The starting design is an antibody Fv that sits over one loop and the adjoining helix of a glutaredoxin domain-containing protein from an Actinomycetes bacterium. All structures and binding effects described here are predicted, and none come from measurements.

Target: MNVEIFTTPTCPYCAMVKELLDKASISYVEYNVAVDEESRQRMVQVSGQLGVPVTVFEGNIIVGFDKVAIEDAIAKKKAA

Starting design: VH: EVQLQQSGPELVKPGASVKISCKASGYTSTNIVMNWVKQSHGKSLEWIGNIPPEYDYTSYNQKFKGKATLTVDKSSTTAYMELRSLTSEDSAVYYCTRSDFRREDLPYWGQGTTLTVSS VL: DIVMTQSHKFMSTSVGDRVSITCKASQDVYYDLAWYQQKPGQSPKLLIYSASLRYTGVPDRFTGSGSGTDFTFTISSVQAEDLAVYYCQQYYDYPFTFGGGTKLEIK

Here is the predicted structure of the unmutated complex.
Amino acid sequence: MNVEIFTTPTCPYCAMVKELLDKASISYVEYNVAVDEESRQRMVQVSGQLGVPVTVFEGNIIVGFDKVAIEDAIAKKKAA
Amino acid sequence: EVQLQQSGPELVKPGASVKISCKASGYTSTNIVMNWVKQSHGKSLEWIGNIPPEYDYTSYNQKFKGKATLTVDKSSTTAYMELRSLTSEDSAVYYCTRSDFRREDLPYWGQGTTLTVSS
Amino acid sequence: DIVMTQSHKFMSTSVGDRVSITCKASQDVYYDLAWYQQKPGQSPKLLIYSASLRYTGVPDRFTGSGSGTDFTFTISSVQAEDLAVYYCQQYYDYPFTFGGGTKLEIK
């Protein structure tokens, strides 16, 4: 299953999350919530808030750049 | 309540440099980005650039590259903007401002620092 | 750079009137548009973000609408304390840019 990330073009913490995913060779789908109203509404539905980034690892929702949480989710995904 | 406290007004001569500080107080949020804005007398607001407090990752308006340098002191939650090679065109009120969460709108503003560059 | 244009630099109104201030972006900024109020001698204050969402504590009389390139800020019933300059600002792309401001004068 693909990892999903909700971002905007000018979000530096979004760039940092993508760097962690790229470095770990994790495939992901990026949704630009600045341009895509449906994705913005879905991000609010799953995370309860309007801020980016929001990263979804198959039901595990990580709000913001939380390096420890993201690296833990990456490790769990690679072990599966 | 988040408060942004800037350093006091500066009167400087052309060619000098100045370093303006912006200290956040109240509770600390993660994943915020400190922005700096210039307001010349009688003119609109100009975005200078921004920097995340946790990382040395800056974005600059091209107009201010070479003029402004943004830094942070991670241990004290203090952001700094240095302006160099000052001219009368740099005379303005300078604001630090930051977002509420991981958003890019700007709800928190410092009180402003007036810079006067006079020969 | 994305140019934000507020076509009226000044608007004169009376207490109780409805007033609308427009803002036009030179490129699509989608919903990444904020409105700020700056009263004399004060720092800017965020009123509206995401084109239409009121920031916490902002009175109901302030509303925002629009998307893409055309945005409107409305005060439904102007109060004496609404004397200020109102700025739009896009945060879709760097550099972030502000409109030139619209000064609301109250008779």

Binder residues carry H: or L: for the heavy or light chain, and target residues have no prefix. Numbering is sequential along each chain, not by an antibody scheme.

The heavy chain covers P12, Y13 and M16 on the helix and reaches the loop from V63 to F65. The light chain lays L:Y30 and L:Y92 against A34 and V35. Both chains meet at T10, which is surrounded by H:E104, L:Y91, L:Y94 and L:F96.

The first variant is H:R102K in CDR-H3, where the arginine rests against V63 and G64. Predicted affinity for the target is about unchanged. The lysine keeps the positive charge, touches G51 and V63, and forms a backbone-to-backbone hydrogen bond with V52, while H:E54 loses its bond to Y13. These changes may balance, and the edit is not kept.

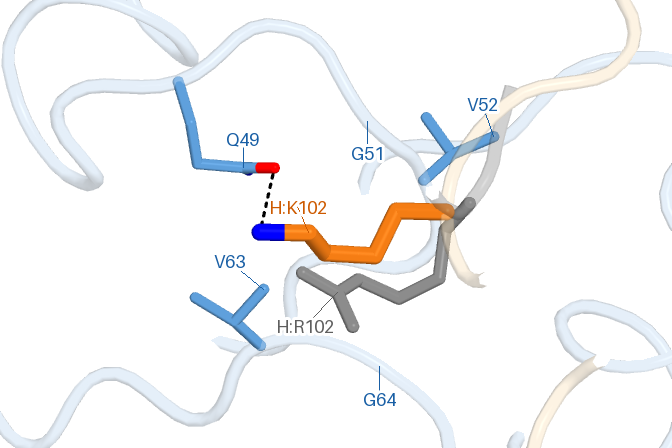
H:R102K beside G51, V52, V63 and G64, with the old side chain gray, the new one orange and target residues blue. Each close-up shows one of several predicted models, with close polar atoms joined by dashes; the discussion ignores those that don't recur across predictions.

H:Y57G removes a CDR-H2 tyrosine that leans on M16 and hydrogen bonds to E19. With this edit, the binder likely ranks below the starting design. No reliable pose emerges, so the cause is uncertain, but glycine both removes the side chain and may loosen the loop.

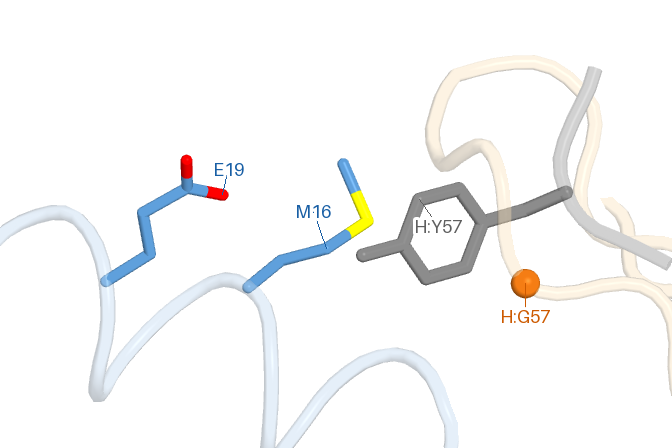
H:Y57G with target residues M16 and E19.

The next variant combines H:N31A, H:R103L and L:Y91L. H:N31 touches Y13, G64 and F65 and bonds to the F65 backbone, H:R103 grazes G51, and the L:Y91 backbone bonds to T10. The result is a looser predicted binder than the starting design. Its placement is uncertain, and no single edit can be blamed.

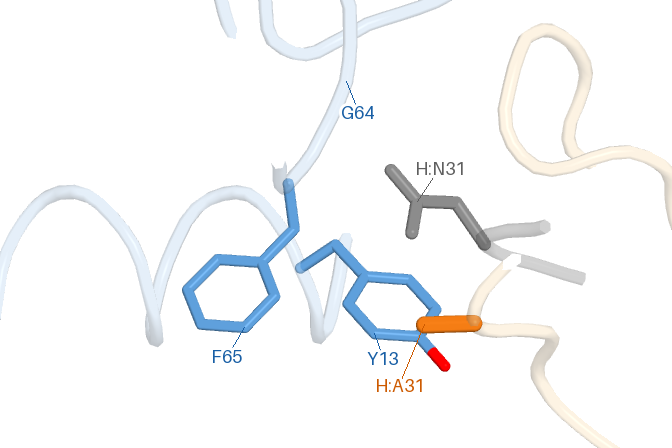
H:N31A with Y13, G64 and F65.

L:Y30K puts a lysine in CDR-L1, where the tyrosine ring lies against A34 and V35. Computed affinity is reduced. The new contacts cannot be read with confidence, but a flexible, charged chain is plausibly a poor partner for these small nonpolar residues.

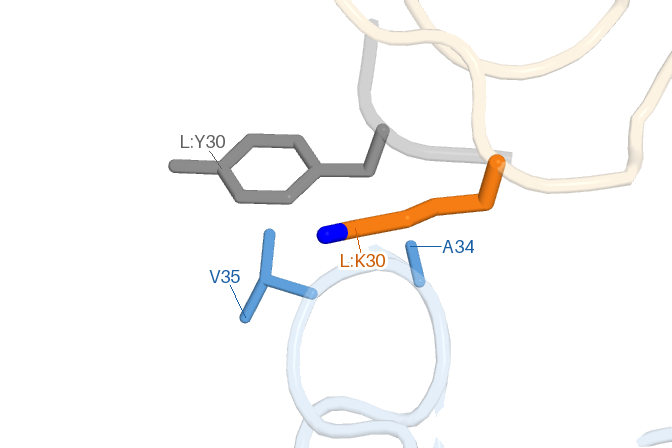
L:Y30K with A34 and V35.

H:P52A, H:E54D and H:E104P come together. H:P52 contacts P12 and Y13, H:E54 hydrogen bonds to Y13, and H:E104 bonds to T8, T10 and the C11 backbone. This variant likely ranks alongside the starting design, which stays in place. The alanine still meets Y13, but the aspartate only brushes Y13, the new proline only brushes T10, and H:N31 leaves G64. The glutamates' hydrogen bonds may bring little net benefit, since a carboxylate must shed water to make them.

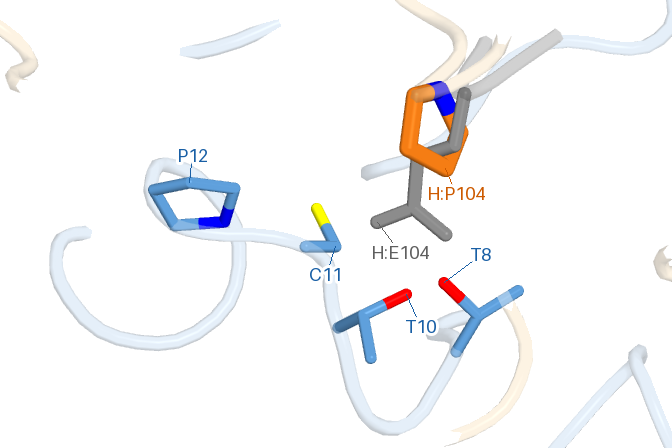
H:E104P with T8, T10, C11 and P12.

H:Y57K again replaces the tyrosine that contacts M16 and E19. The variant is predicted to bind about as tightly as the starting design and is not carried forward. The lysine makes no lasting target contact, so the tyrosine's contacts seem dispensable. The earlier loss with glycine may therefore reflect loop flexibility.

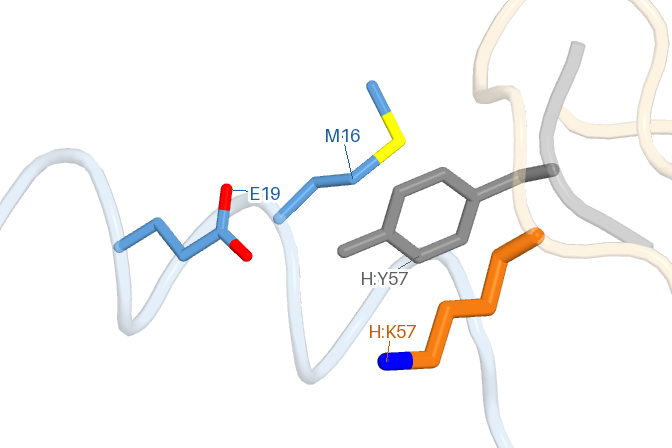
H:Y57K with M16 and E19.

H:Y55F takes the hydroxyl off a CDR-H2 ring that touches Y13, M16 and F65. Modelled affinity is essentially unchanged, and the edit is set aside. The phenylalanine lies against P12, Y13 and M16, while H:Y57 loses contact with M16. The hydroxyl appears to add little on this largely nonpolar surface.

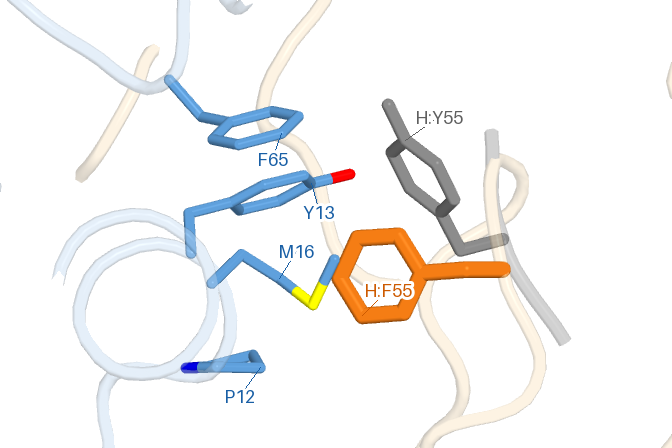
H:Y55F with P12, Y13, M16 and F65.

L:Y30W, L:Y92K and L:D93G alter two light-chain loops. Both tyrosines cover A34 and V35, L:Y92 also reaches P9, and L:D93 hardly meets T10. With these edits, the binder likely ranks far below the starting design, and it has no dependable pose. Disturbing both rings over the nonpolar patch is a plausible cause, though the glycine could also unsettle CDR-L3.

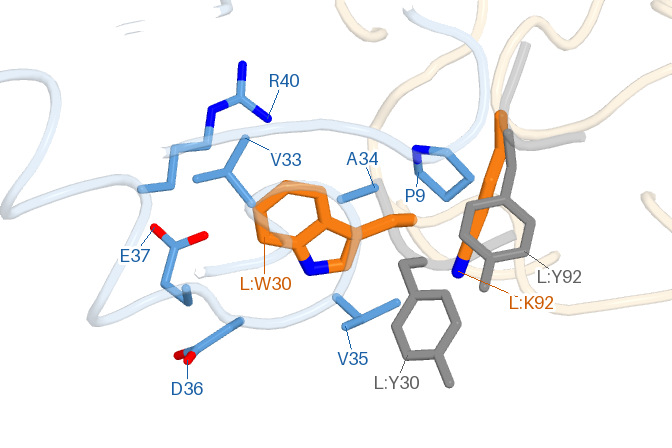
L:Y30W and L:Y92K with P9, A34, V35 and neighbouring target residues.

L:Y92A, L:D93I and L:Y94P rewrite a stretch of CDR-L3. L:Y92 covers P9, A34 and V35, L:D93 grazes T10, and L:Y94 rests on T10 and bonds to its backbone. The result is expected to bind far more loosely than the starting design. Its pose is unresolved. Two rings are gone and proline restricts the backbone, but these effects cannot be separated.

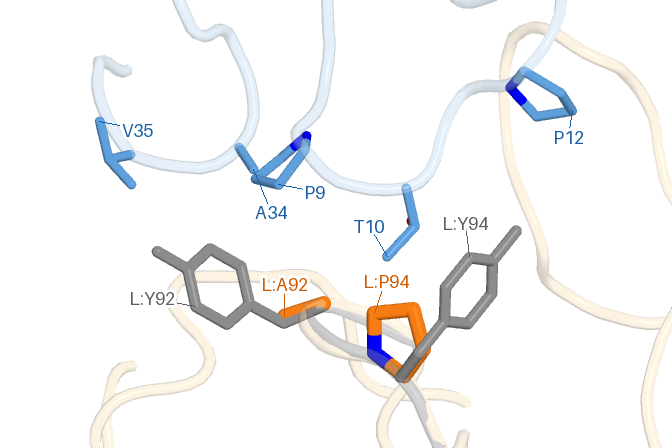
L:Y92A and L:Y94P laid onto the earlier design's pose, with P9, T10, P12, A34 and V35.

L:Y30L exchanges the ring on A34 and V35 for a branched aliphatic side chain. Predicted affinity is sharply reduced, with no trustworthy pose. Leucine is nonpolar, so hydrophobicity alone seems insufficient here. The ring's reach or flat shape may matter.

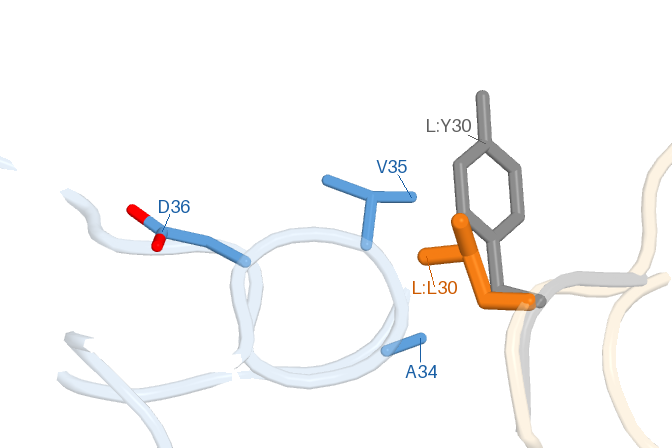
L:Y30L laid onto the earlier design's pose, with A34, V35 and D36.

L:Y30F replaces the same tyrosine over A34 and V35 with phenylalanine. The binder likely ranks level with the starting design, which remains the best design so far. The new ring keeps the contact with V35. Set beside lysine and leucine, this suggests that the position needs its aromatic ring much more than its hydroxyl.

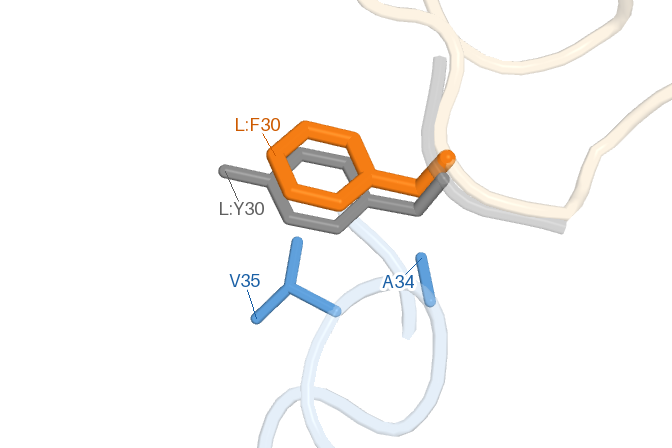
L:Y30F with A34 and V35.

Another variant joins H:Y55Q, L:Y94F and L:F96Y. H:Y55 touches Y13, M16 and F65, both light-chain rings lie against T10, and L:Y94 bonds to its backbone. The result is a tighter predicted binder and becomes the best design so far. Both new rings still contact T10, with the hydrogen bond now coming from L:Y96. H:Q55 has no persistent contact, while H:E54 settles against M16. The gain could come from the rings around T10 or from a rearranged CDR-H2.

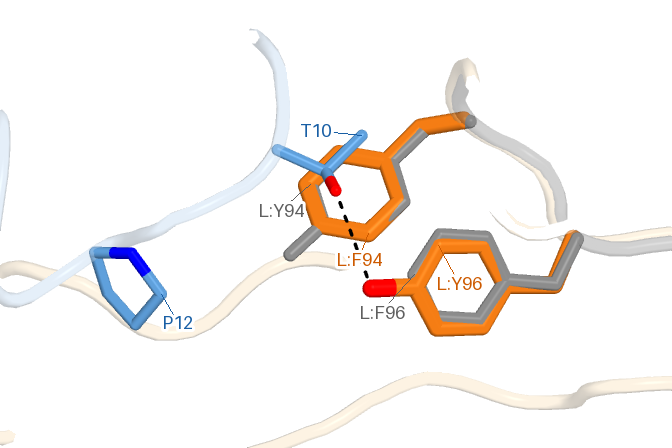
L:Y94F and L:F96Y with T10 and P12.

On that background, L:D32E lengthens a CDR-L1 acid that only just reaches A34. Computed affinity is improved, and the edit is carried forward. The glutamate now packs against A34. Since the charge is the same, the extra methylene probably helps by closing a small gap.

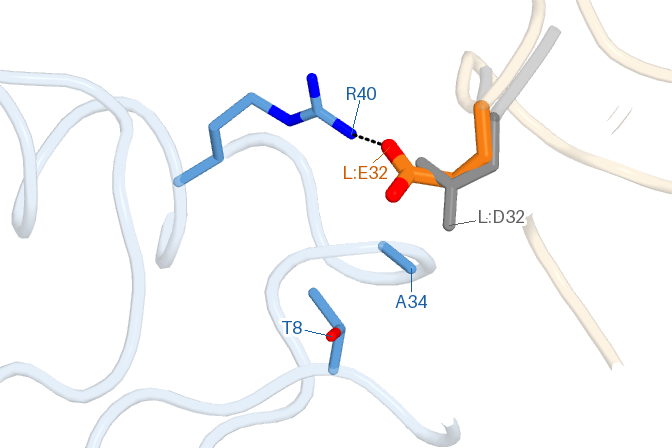
L:D32E with T8, A34 and R40.

H:R102K and H:E104T are then combined with the reversion L:Y96F. In the current design, H:R102 touches G51, V63 and G64 and pairs with the V52 backbone. H:E104 bonds to T8, T10 and the C11 backbone, and L:Y96 bonds to T10. With these edits, the binder likely ranks above the best design so far, and all three are kept.

H:K102 retains V63 and the V52 pairing, H:T104 fits against T10 and P12, and L:F96 stays on T10 without a hydrogen bond. Elsewhere, a backbone bond to Y13 passes from H:I32 to H:V33, H:N31 loses Y13 and its bond to F65, H:P53 reaches M16, and H:D56 approaches the like-charged E19. A small neutral threonine may be easier to bury than glutamate. H:R102K alone made little difference earlier, but the background has changed, so the credit belongs to the set.

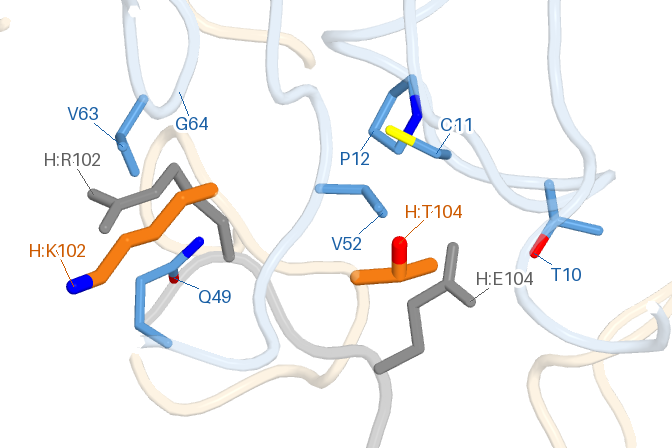
H:R102K and H:E104T with T10, C11, P12, V52, V63 and G64.

L:Y91F removes the hydroxyl from the CDR-L3 tyrosine whose backbone bonds to T10. The variant is predicted to bind far more loosely than the best design so far and is dropped. The pose shifts, leaving L:F91 scarcely touching T10. H:N31 and H:P52 regain earlier contacts, while H:V33 loses its bond to Y13 and H:P53 leaves M16. A backbone bond needs no hydroxyl, so the old contact does not directly explain the loss. The hydroxyl may help hold the binder's own loops in position.

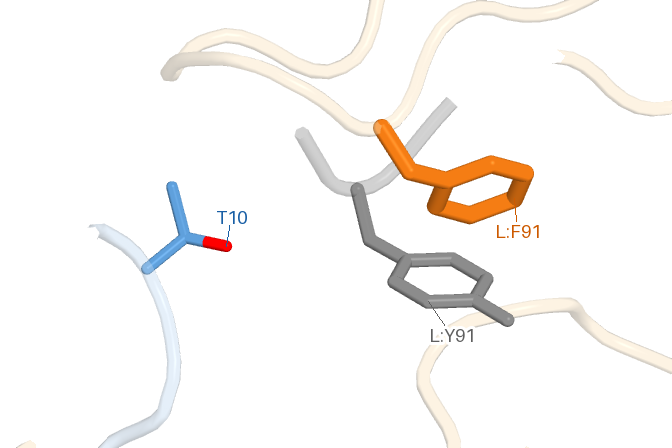
L:Y91F with target residue T10.

The best design overall carries H:Y55Q, H:R102K, H:E104T, L:D32E and L:Y94F. It is predicted to bind far better than the start, and its interface is modelled with confidence.

Final design: VH: EVQLQQSGPELVKPGASVKISCKASGYTSTNIVMNWVKQSHGKSLEWIGNIPPEQDYTSYNQKFKGKATLTVDKSSTTAYMELRSLTSEDSAVYYCTRSDFKRTDLPYWGQGTTLTVSS VL: DIVMTQSHKFMSTSVGDRVSITCKASQDVYYELAWYQQKPGQSPKLLIYSASLRYTGVPDRFTGSGSGTDFTFTISSVQAEDLAVYYCQQYYDFPFTFGGGTKLEIK

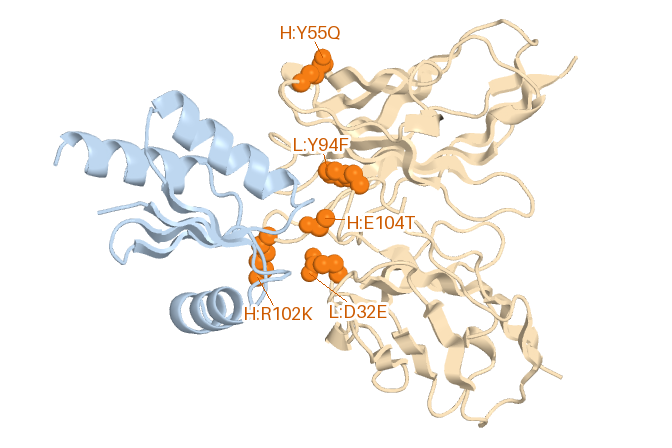
The final complex, with the target pale blue, the binder pale orange and the side chains that differ from the start as orange spheres.

Against this target, the predictions favor aromatic rings over A34 and V35. L:30 takes tyrosine or phenylalanine, L:32 does better with glutamate than aspartate, and L:Y92 seems worth keeping, although it changed only in combinations. Around T10, they favor tyrosine at L:91 and, on the evidence of grouped edits, phenylalanines at L:94 and L:96 with threonine at H:104. The heavy chain completes the interface with nonpolar packing and backbone hydrogen bonds from H:V33, H:F101 and H:K102, while H:55 and H:57 tolerate polar replacements. The changes to avoid are lysine or leucine at L:30, glycine at H:57, loss of the L:Y91 hydroxyl, and stripping several rings from the light-chain loops at once.